# Mutating a minibinder against a DUF1871 protein

The target is a DUF1871 domain-containing protein from Bacillota, possibly one domain of it: MSSYKIVKKIINEWDPVGLFPMAPIDEYELEICRIADYIDSTKIVQVDDLSERIESVFTKTFGDDSFVKNIEDCKTVAKKIIDEIA

The starting design is a 92-residue minibinder: SRSIDPLLLHVKLVKVVKAGGGYEELDKVFKDFMKELKGEPFTKEEFLDLAYYIKHMIPHLSEEKADIILNLVAKYFGVSKEDVIKIIEAIQ

Computed backbone of the complex, before any changes:
Amino acid sequence: MSSYKIVKKIINEWDPVGLFPMAPIDEYELEICRIADYIDSTKIVQVDDLSERIESVFTKTFGDDSFVKNIEDCKTVAKKIIDEIA
Amino acid sequence: SRSIDPLLLHVKLVKVVKAGGGYEELDKVFKDFMKELKGEPFTKEEFLDLAYYIKHMIPHLSEEKADIILNLVAKYFGVSKEDVIKIIEAIQ
Repeated sequence: MSSYKIVKKIINEWDPVGLFPMAPIDEYELEICRIADYIDSTKIVQVDDLSERIESVFTKTFGDDSFVKNIEDCKTVAKKIIDEIA
Repeated sequence: SRSIDPLLLHVKLVKVVKAGGGYEELDKVFKDFMKELKGEPFTKEEFLDLAYYIKHMIPHLSEEKADIILNLVAKYFGVSKEDVIKIIEAIQ
């Protein structure tokens, strides 16, 4: 699945919770799948919408204590994902 | 929900280790986590998930810090340190 592979690469490089290398490579698997599913189920993926989805998914899993909200970081990640999928 | 998830304990342990924390900081992480459990026991599956996470930390830990973490798992979950090590070694 091409969107899954792109999302996995970019999210693991980003490592927003700072877990690597002390975590298994599939640590962000749930978040990656949710983001890829969102992309695959959305006709037109806009950067702002994907950015908010990324922020929401990570906040939901890790909470505000472990995932520091930064929408500009999420926008940068969203742009990378969209550019690679295109 | 997240208060009983072994993932949450793992995240906090990693952050303390990366911050250079020692026994007191690591002990507090376990203590606070056990308070959030509110007496609900870990299932076998949840304990195996925790062991899997710790297995991935160990290669990146000093011997001292690995020993502290293993002793704290034994202390707070009521298992022997030897059994924790056996479980970690058995995990694929």

The site centers on a target loop from Val17 to Pro24, with helical Glu27 and Phe62 and loop residue Ser66 nearby. The binder approaches with helices 1 and 3, covering nonpolar side chains and hydrogen bonding to the loop's backbone. All structures and binding effects here are computed, not measured, and may be mistaken.

## R2H, L8V and K12A

The binder's loop residue Arg2 has no steady target contact, while Leu8 and Lys12 in helix 1 graze target Ser66 and Asp65, respectively. The variant is inferior to the starting design by the score and is set aside. None of the new residues keeps a contact, so those faint touches may have some value.

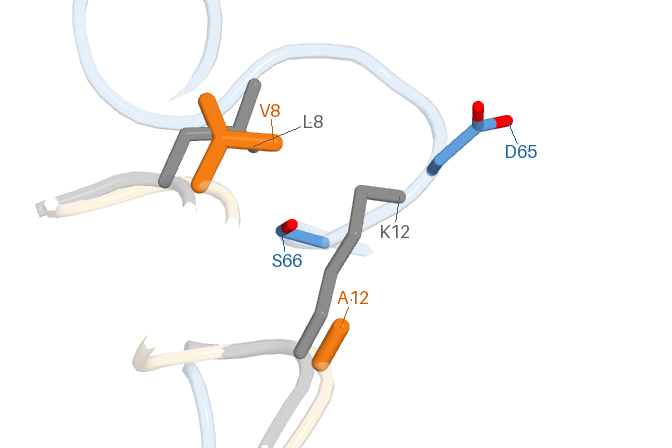
L8V and K12A near target Asp65 and Ser66, with old side chains in gray, new ones in orange and target residues in blue. Dashes in these pictures mark polar contacts in a single prediction; only those that persist from model to model count as bonds in the text.

## V11T and Y52W

Binder Val11 in helix 1 packs against target Val17, Leu19 and Phe62, and Tyr52 in helix 3 rests on target Pro24. This pair is predicted to bind better and becomes the best design so far. Thr11 touches only target Leu19, Trp52 stays on Pro24, and binder Lys18 stops packing on target Met22. The contacts do not explain the gain.

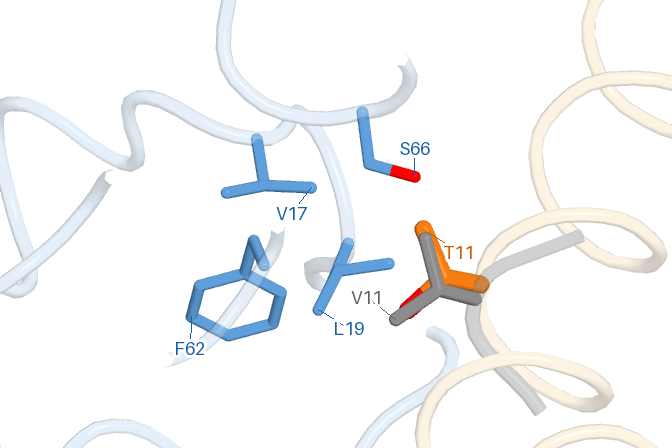
V11T with target Val17, Leu19, Phe62 and Ser66.

## T11Y and V17F

Both mutations fall in helix 1, where Thr11 meets target Leu19 and the binder's Val17 meets target Met22. Predicted binding is far worse, and the variant is dropped. It has no reliable docking position, perhaps because one or both rings are too bulky for a space that held a small side chain.

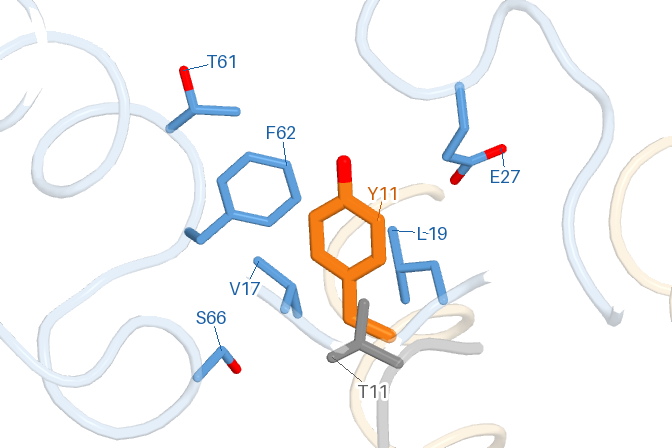
T11Y with target Val17, Leu19, Glu27, Thr61, Phe62 and Ser66.

## H10F and V84L

Binder His10 in helix 1 hydrogen bonds to the backbone of target Met22 and packs on Ala23. Val84, in helix 5, is outside the interface. The variant is superior by the score, and both mutations carry forward.

Phe10 trades the hydrogen bond for packing on target Met22 as well as Ala23, while Leu84 stays out of contact. Binder Tyr53 now packs against and hydrogen bonds to target Glu27, though Val14 leaves target Leu19 and His56 leaves target Ala23. A nonpolar ring plausibly suits this greasy patch, but its effect is not separated from that of V84L.

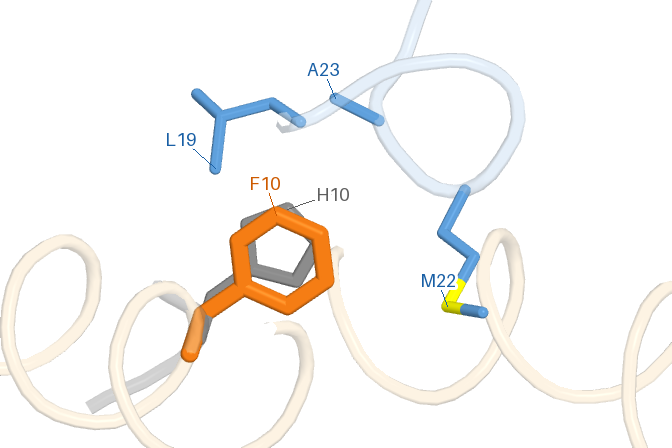
H10F with target Leu19, Met22 and Ala23.

## R2W, L7K and V17P

In the best design so far, Arg2 forms salt bridges with target Glu27 and Glu31 and hydrogen bonds to the Glu27 backbone. Leu7 in helix 1 packs on target Glu27 and Phe62, and binder Val17 on target Met22. By the score, the variant is far inferior. No convincing complex emerges. Lost salt bridges, a charge beside target Phe62 and a helix-disrupting proline could each contribute.

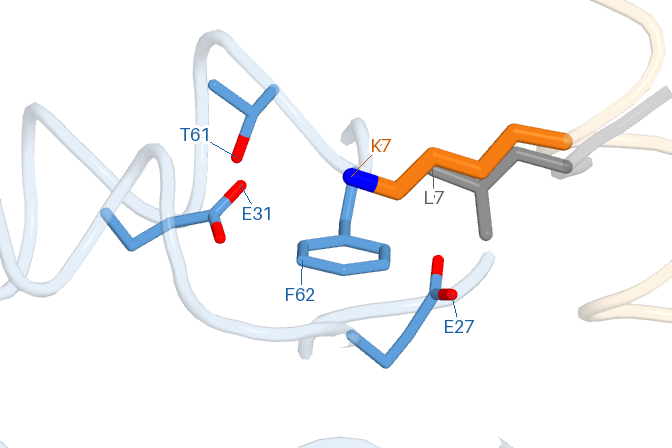
L7K with target Glu27, Glu31, Thr61 and Phe62.

## S3G, I4Q and W52Y

Binder Ser3, in the opening loop, has no steady contact. Ile4 in helix 1 brushes target Thr61, and Trp52 lies on target Pro24. The combination is predicted to bind worse and is not kept. Tyr52 still covers Pro24, but Gly3 and Gln4 make no lasting contact and Arg2 loses its salt bridge to target Glu27. The cost may therefore lie near the N-terminus.

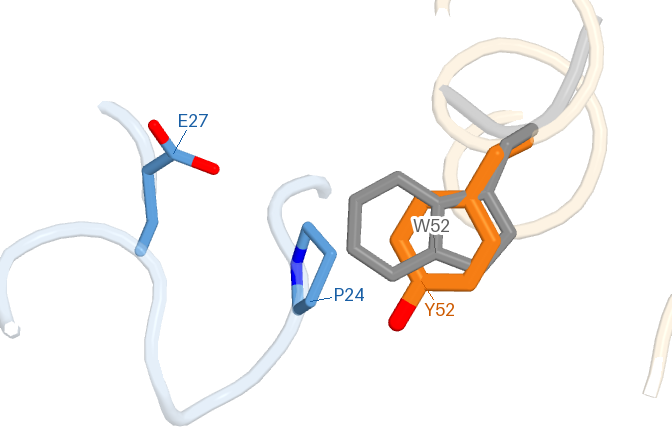
W52Y with target Pro24 and Glu27.

## F10W, Y53E and H60L

Binder Phe10 covers target Met22 and Ala23. In helix 3, Tyr53 engages target Pro24 and Glu27, while His60 packs on target Pro21 and Met22 and hydrogen bonds to the Pro21 backbone. The prediction is for far worse binding. The model cannot place the binder with confidence. Glu53 might repel target Glu27, leucine cannot supply the histidine's hydrogen bond, and tryptophan needs more room.

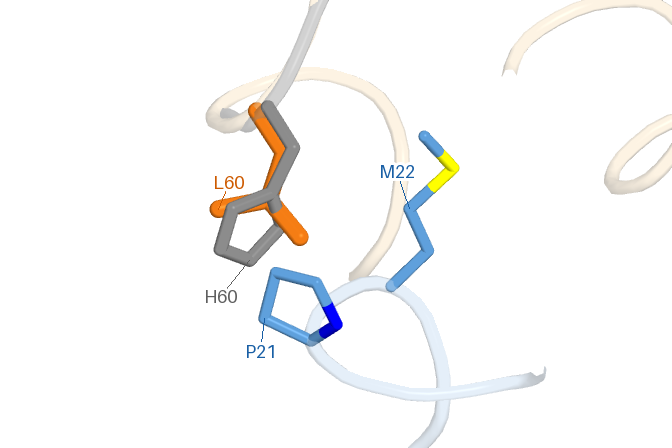
H60L with target Pro21 and Met22, the variant laid onto the earlier design's pose.

## S3G and K86R

Neither binder Ser3 nor Lys86, in helix 5, holds a contact with the target. The score marks this variant as inferior. Their replacements make no contact either, but Arg2 loses its salt bridge to target Glu31. Both S3G variants thus lose a salt bridge, suggesting that flexible glycine loosens the neighboring arginine.

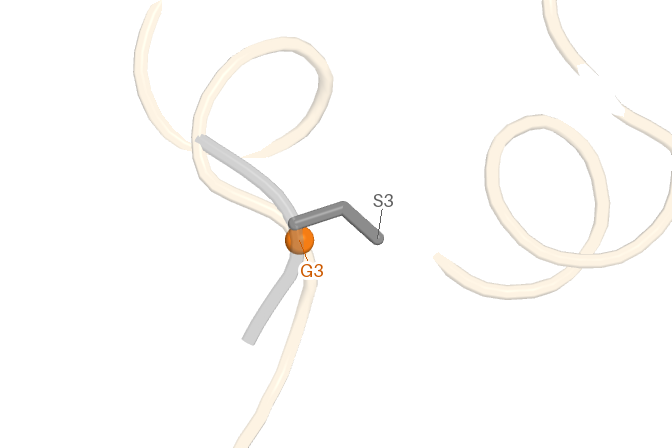
S3G, with no target residue close enough to be drawn.

## R2S, I4L and K12R

Binder Arg2 pairs with target Glu27 and Glu31, Ile4 skims target Thr61, and Lys12 skims target Asp65 and Ser66. Worse binding is predicted. Leu4 and Arg12 remain marginal, while short, neutral Ser2 loses all of the arginine's contacts, the likeliest cause.

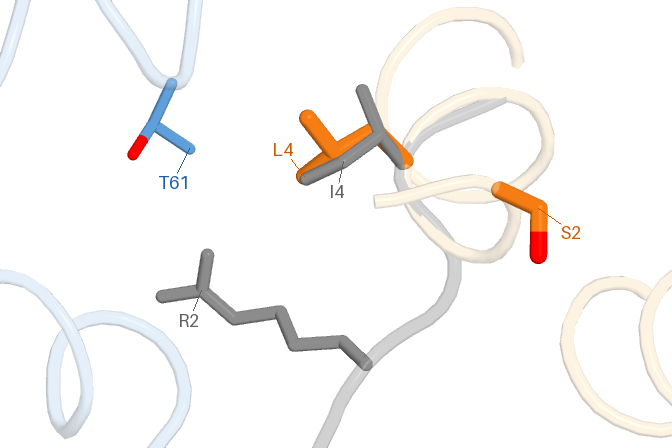
R2S and I4L with target Thr61, the old binder laid onto the new pose.

## R2T and L8K

Arg2 is replaced along with Leu8, which in the best design so far packs on target Phe62. The result is inferior by the score. Neither Thr2 nor Lys8 holds on to the target, so charge pairing and nonpolar cover go together, and either loss could matter.

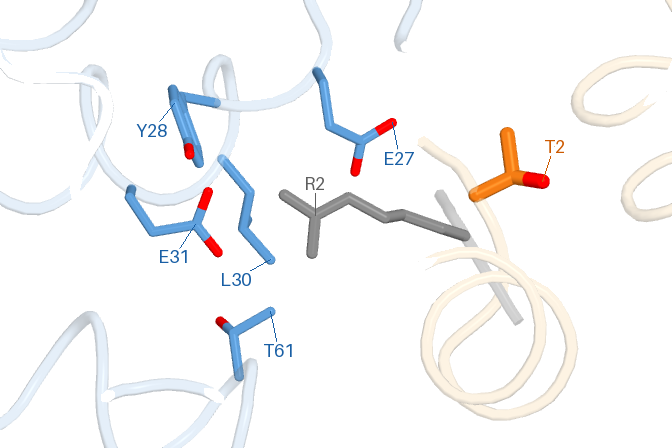
R2T with target Glu27, Tyr28, Leu30, Glu31 and Thr61.

## R2V and Y53S

Binder Arg2 and Tyr53 both bond to target Glu27, and the tyrosine also lies against target Pro24. This variant is predicted to bind far worse. Val2 and Ser53 are both out of contact, and binder Phe10 slips off target Met22. The drop exceeds those with R2S or R2T, hinting that Tyr53 matters in its own right.

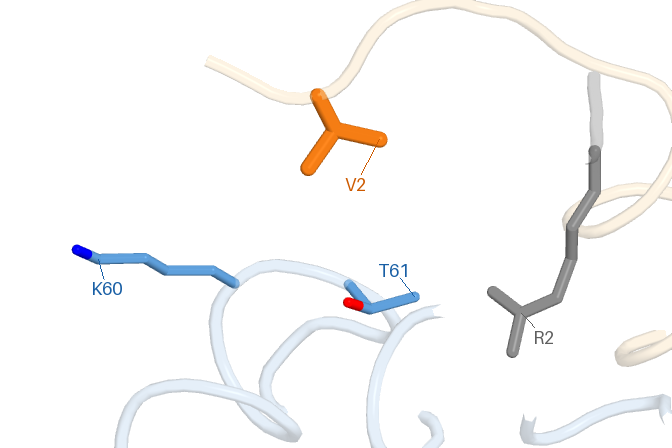
R2V with target Lys60 and Thr61, the old binder laid onto the new pose.

## D5K, E25D and W52Y

Binder Asp5 in helix 1 and Glu25 in helix 2 have no steady target contacts, while Trp52 sits on target Pro24. The variant proves superior by the score and becomes the best design so far. Tyr52 keeps the Pro24 contact, and Lys5 and Asp25 gain none, so the contacts offer no explanation. D5K might help at a distance by making the binder more positive near an acidic surface. W52Y has now accompanied both a loss and a gain, leaving its own effect unclear.

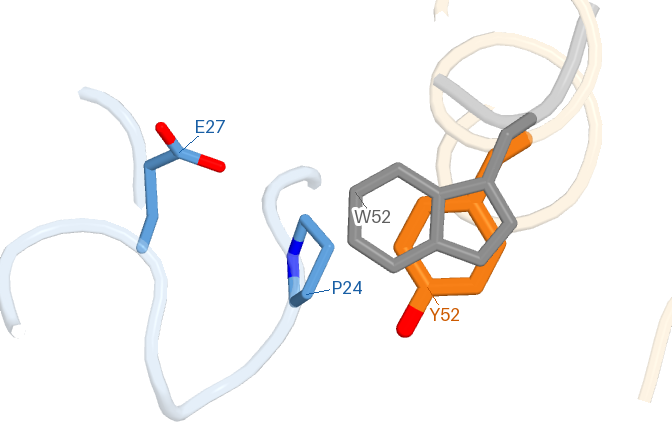
W52Y with target Pro24 and Glu27.

## L7E, F10N and H56F

Binder Leu7 lies against target Glu27 and Phe62, Phe10 against target Met22 and Ala23, and His56 in helix 3 against target Pro24. Binding is predicted to be far worse. Phe56 retains its contact, but Asn10 merely brushes target Glu27. Glu7 still packs, yet brings a negative charge close to target Glu27 and Glu31. Binder Lys15 also lets go of target Ser66, and Tyr53 loses its hydrogen bond. Repulsion and lost nonpolar cover probably both contribute.

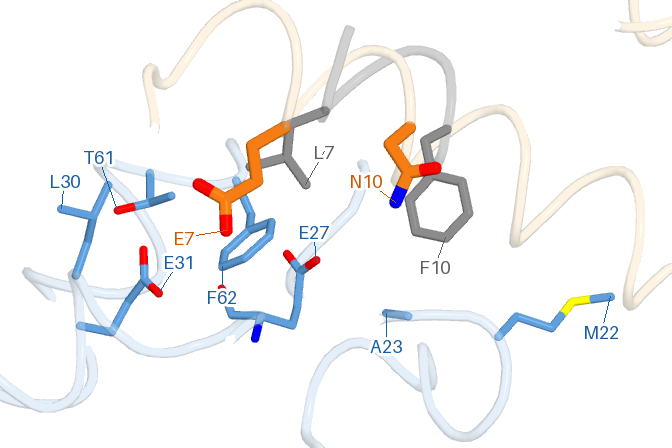
L7E and F10N with target Met22, Ala23, Glu27, Leu30, Glu31, Thr61 and Phe62.

## L7G and K12R

Binder Leu7 spans target Glu27 and Phe62, whereas Lys12 only grazes target Asp65 and Ser66. The score rates the variant far inferior. Neither new residue makes steady contact, and Leu8 also leaves target Phe62. New bonds from binder Ser1 to the target Glu27 backbone and from Arg2 to target Asp26 do not compensate. Glycine probably uncovers Phe62 and may weaken helix 1.

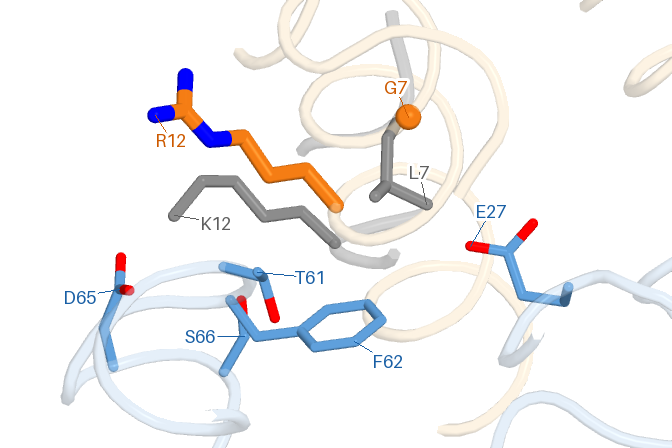
L7G and K12R with target Glu27, Thr61, Phe62, Asp65 and Ser66.

## I4V, F10H and Y53D

Binder Ile4 lightly touches target Thr61, Phe10 covers target Met22 and Ala23, and Tyr53 engages target Pro24 and Glu27. Together the mutations give far worse predicted binding. Val4 stays peripheral, and His10 hydrogen bonds to the target's Met22 backbone and Glu27. Asp53, however, sets a like charge beside Glu27, which loses its salt bridge to Arg2. Since the starting design accommodates His10, the aspartate is the stronger suspect.

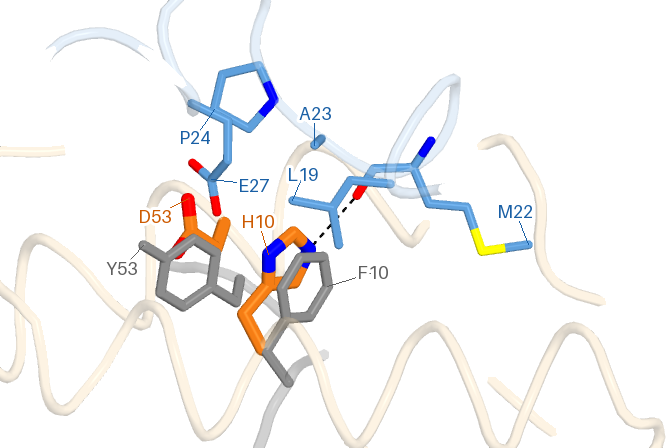
F10H and Y53D with target Leu19, Met22, Ala23, Pro24 and Glu27.

## L7W and K18L

Binder Leu7 packs on target Glu27 and Phe62, while Lys18 in helix 1 hydrogen bonds to the backbone of target Gly18 and Phe20. This pair is far inferior by the score. Its placement on the target is uncertain. Tryptophan may overfill the space at position 7, and leucine has no amino group to offer the loop's carbonyls.

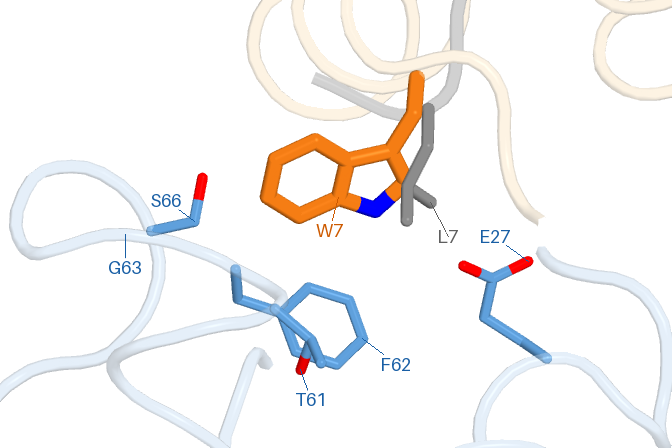
L7W with target Glu27, Thr61, Phe62, Gly63 and Ser66.

## L8K and Y52D

Binder Leu8 rests on target Phe62, and Tyr52 on target Pro24. The variant is expected to bind worse. Lys8 and Asp52 both lose contact, consistent with charged side chains being poor partners for these nonpolar rings.

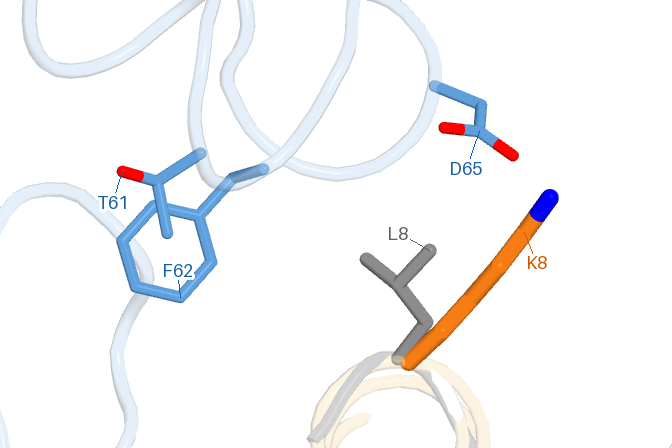
L8K with target Thr61, Phe62 and Asp65.

## R2Y, F10W and H56Y

Binder Arg2 bridges target Glu27 and Glu31, Phe10 covers target Met22 and Ala23, and His56 touches target Pro24. The three new rings leave the design far inferior by the score. Tyr2 packs on target Leu30, Trp10 adds target Leu19 and Glu27, and Tyr56 adds target Met22 and Ala23. Yet the salt bridges are gone, Leu7 leaves target Glu27, and Tyr53 leaves target Pro24. The added bulk may displace better-fitting neighbors.

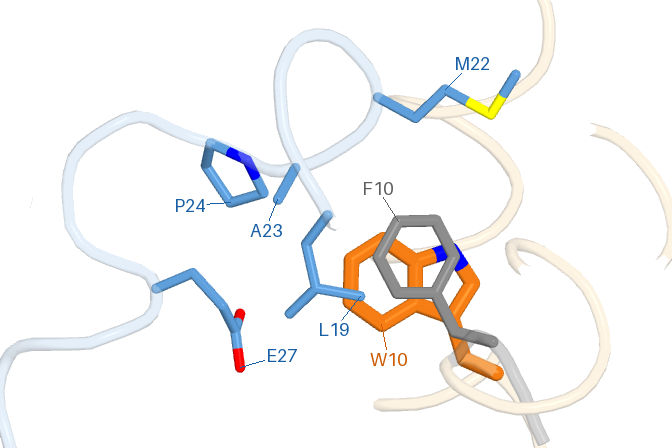
F10W with target Leu19, Met22, Ala23, Pro24 and Glu27.

## L7N and T11I

Binder Leu7 contacts target Glu27 and Phe62, and Thr11 contacts target Leu19. Far worse binding is predicted. Ile11 reaches target Leu19, Phe62 and Ser66, and Asn7 hydrogen bonds to target Glu27. However, positions 7 and 8 both leave Phe62, and binder Lys15 loses target Ser66. The new contacts apparently cannot replace the leucine packing.

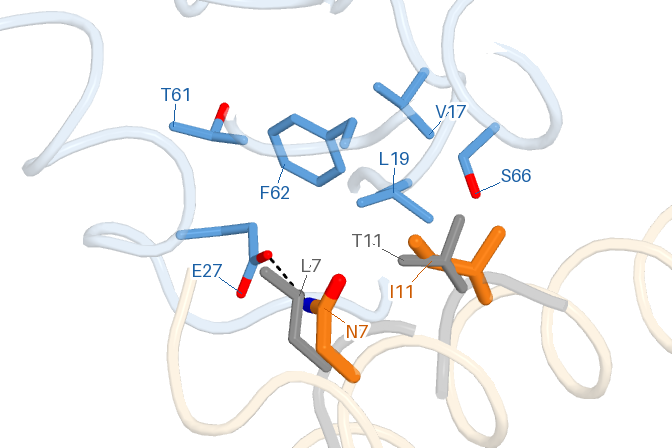
T11I and L7N with target Val17, Leu19, Glu27, Thr61, Phe62 and Ser66.

## The final design

The best design overall is the one produced by D5K, E25D and W52Y. It differs from the start by D5K, H10F, V11T, E25D and V84L, and is predicted to bind far better, with a confidently modelled interface.

Its sequence is: SRSIKPLLLFTKLVKVVKAGGGYEDLDKVFKDFMKELKGEPFTKEEFLDLAYYIKHMIPHLSEEKADIILNLVAKYFGVSKEDLIKIIEAIQ

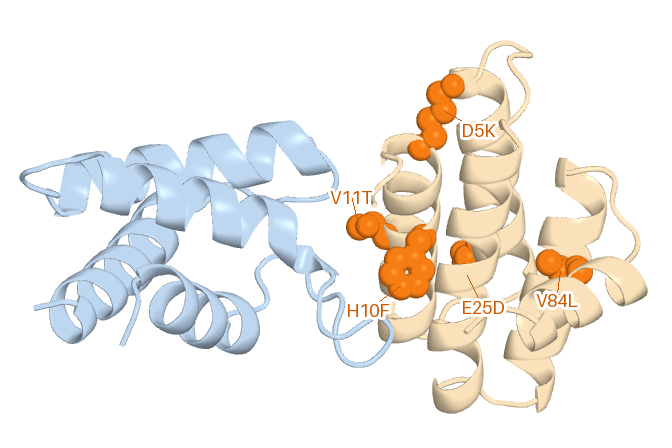
The whole final complex, with the target in pale blue, the binder in pale orange and side chains that differ from the start as orange spheres.

## What this target wants

The predictions favor nonpolar cover on the target's loop and Phe62, supported by well-placed polar bonds. Because mutations always came in groups, each positional preference is an inference.

In helix 1, the favored residues are leucines at 7 and 8 against target Phe62, phenylalanine at 10 over target Met22 and Ala23, and a small residue such as threonine at 11 against target Leu19. Binder Val14, Val17 and Met57 surround target Met22. In helix 3, an aromatic ring at 52 joins Tyr53 and His56 on target Pro24.

The polar bonds come from binder Arg2 to target Glu27 and Glu31, from Tyr53 to target Glu27, and from Lys15, Lys18 and His60 to the target's loop backbone.

The predictions disfavor acidic residues at 7 or 53, glycine at 3 or 7, and bulkier rings at 7, 10, 11 or 17. Extra contacts alone are a poor guide: binder Val14 regains target Leu19 in many variants that are predicted to bind worse.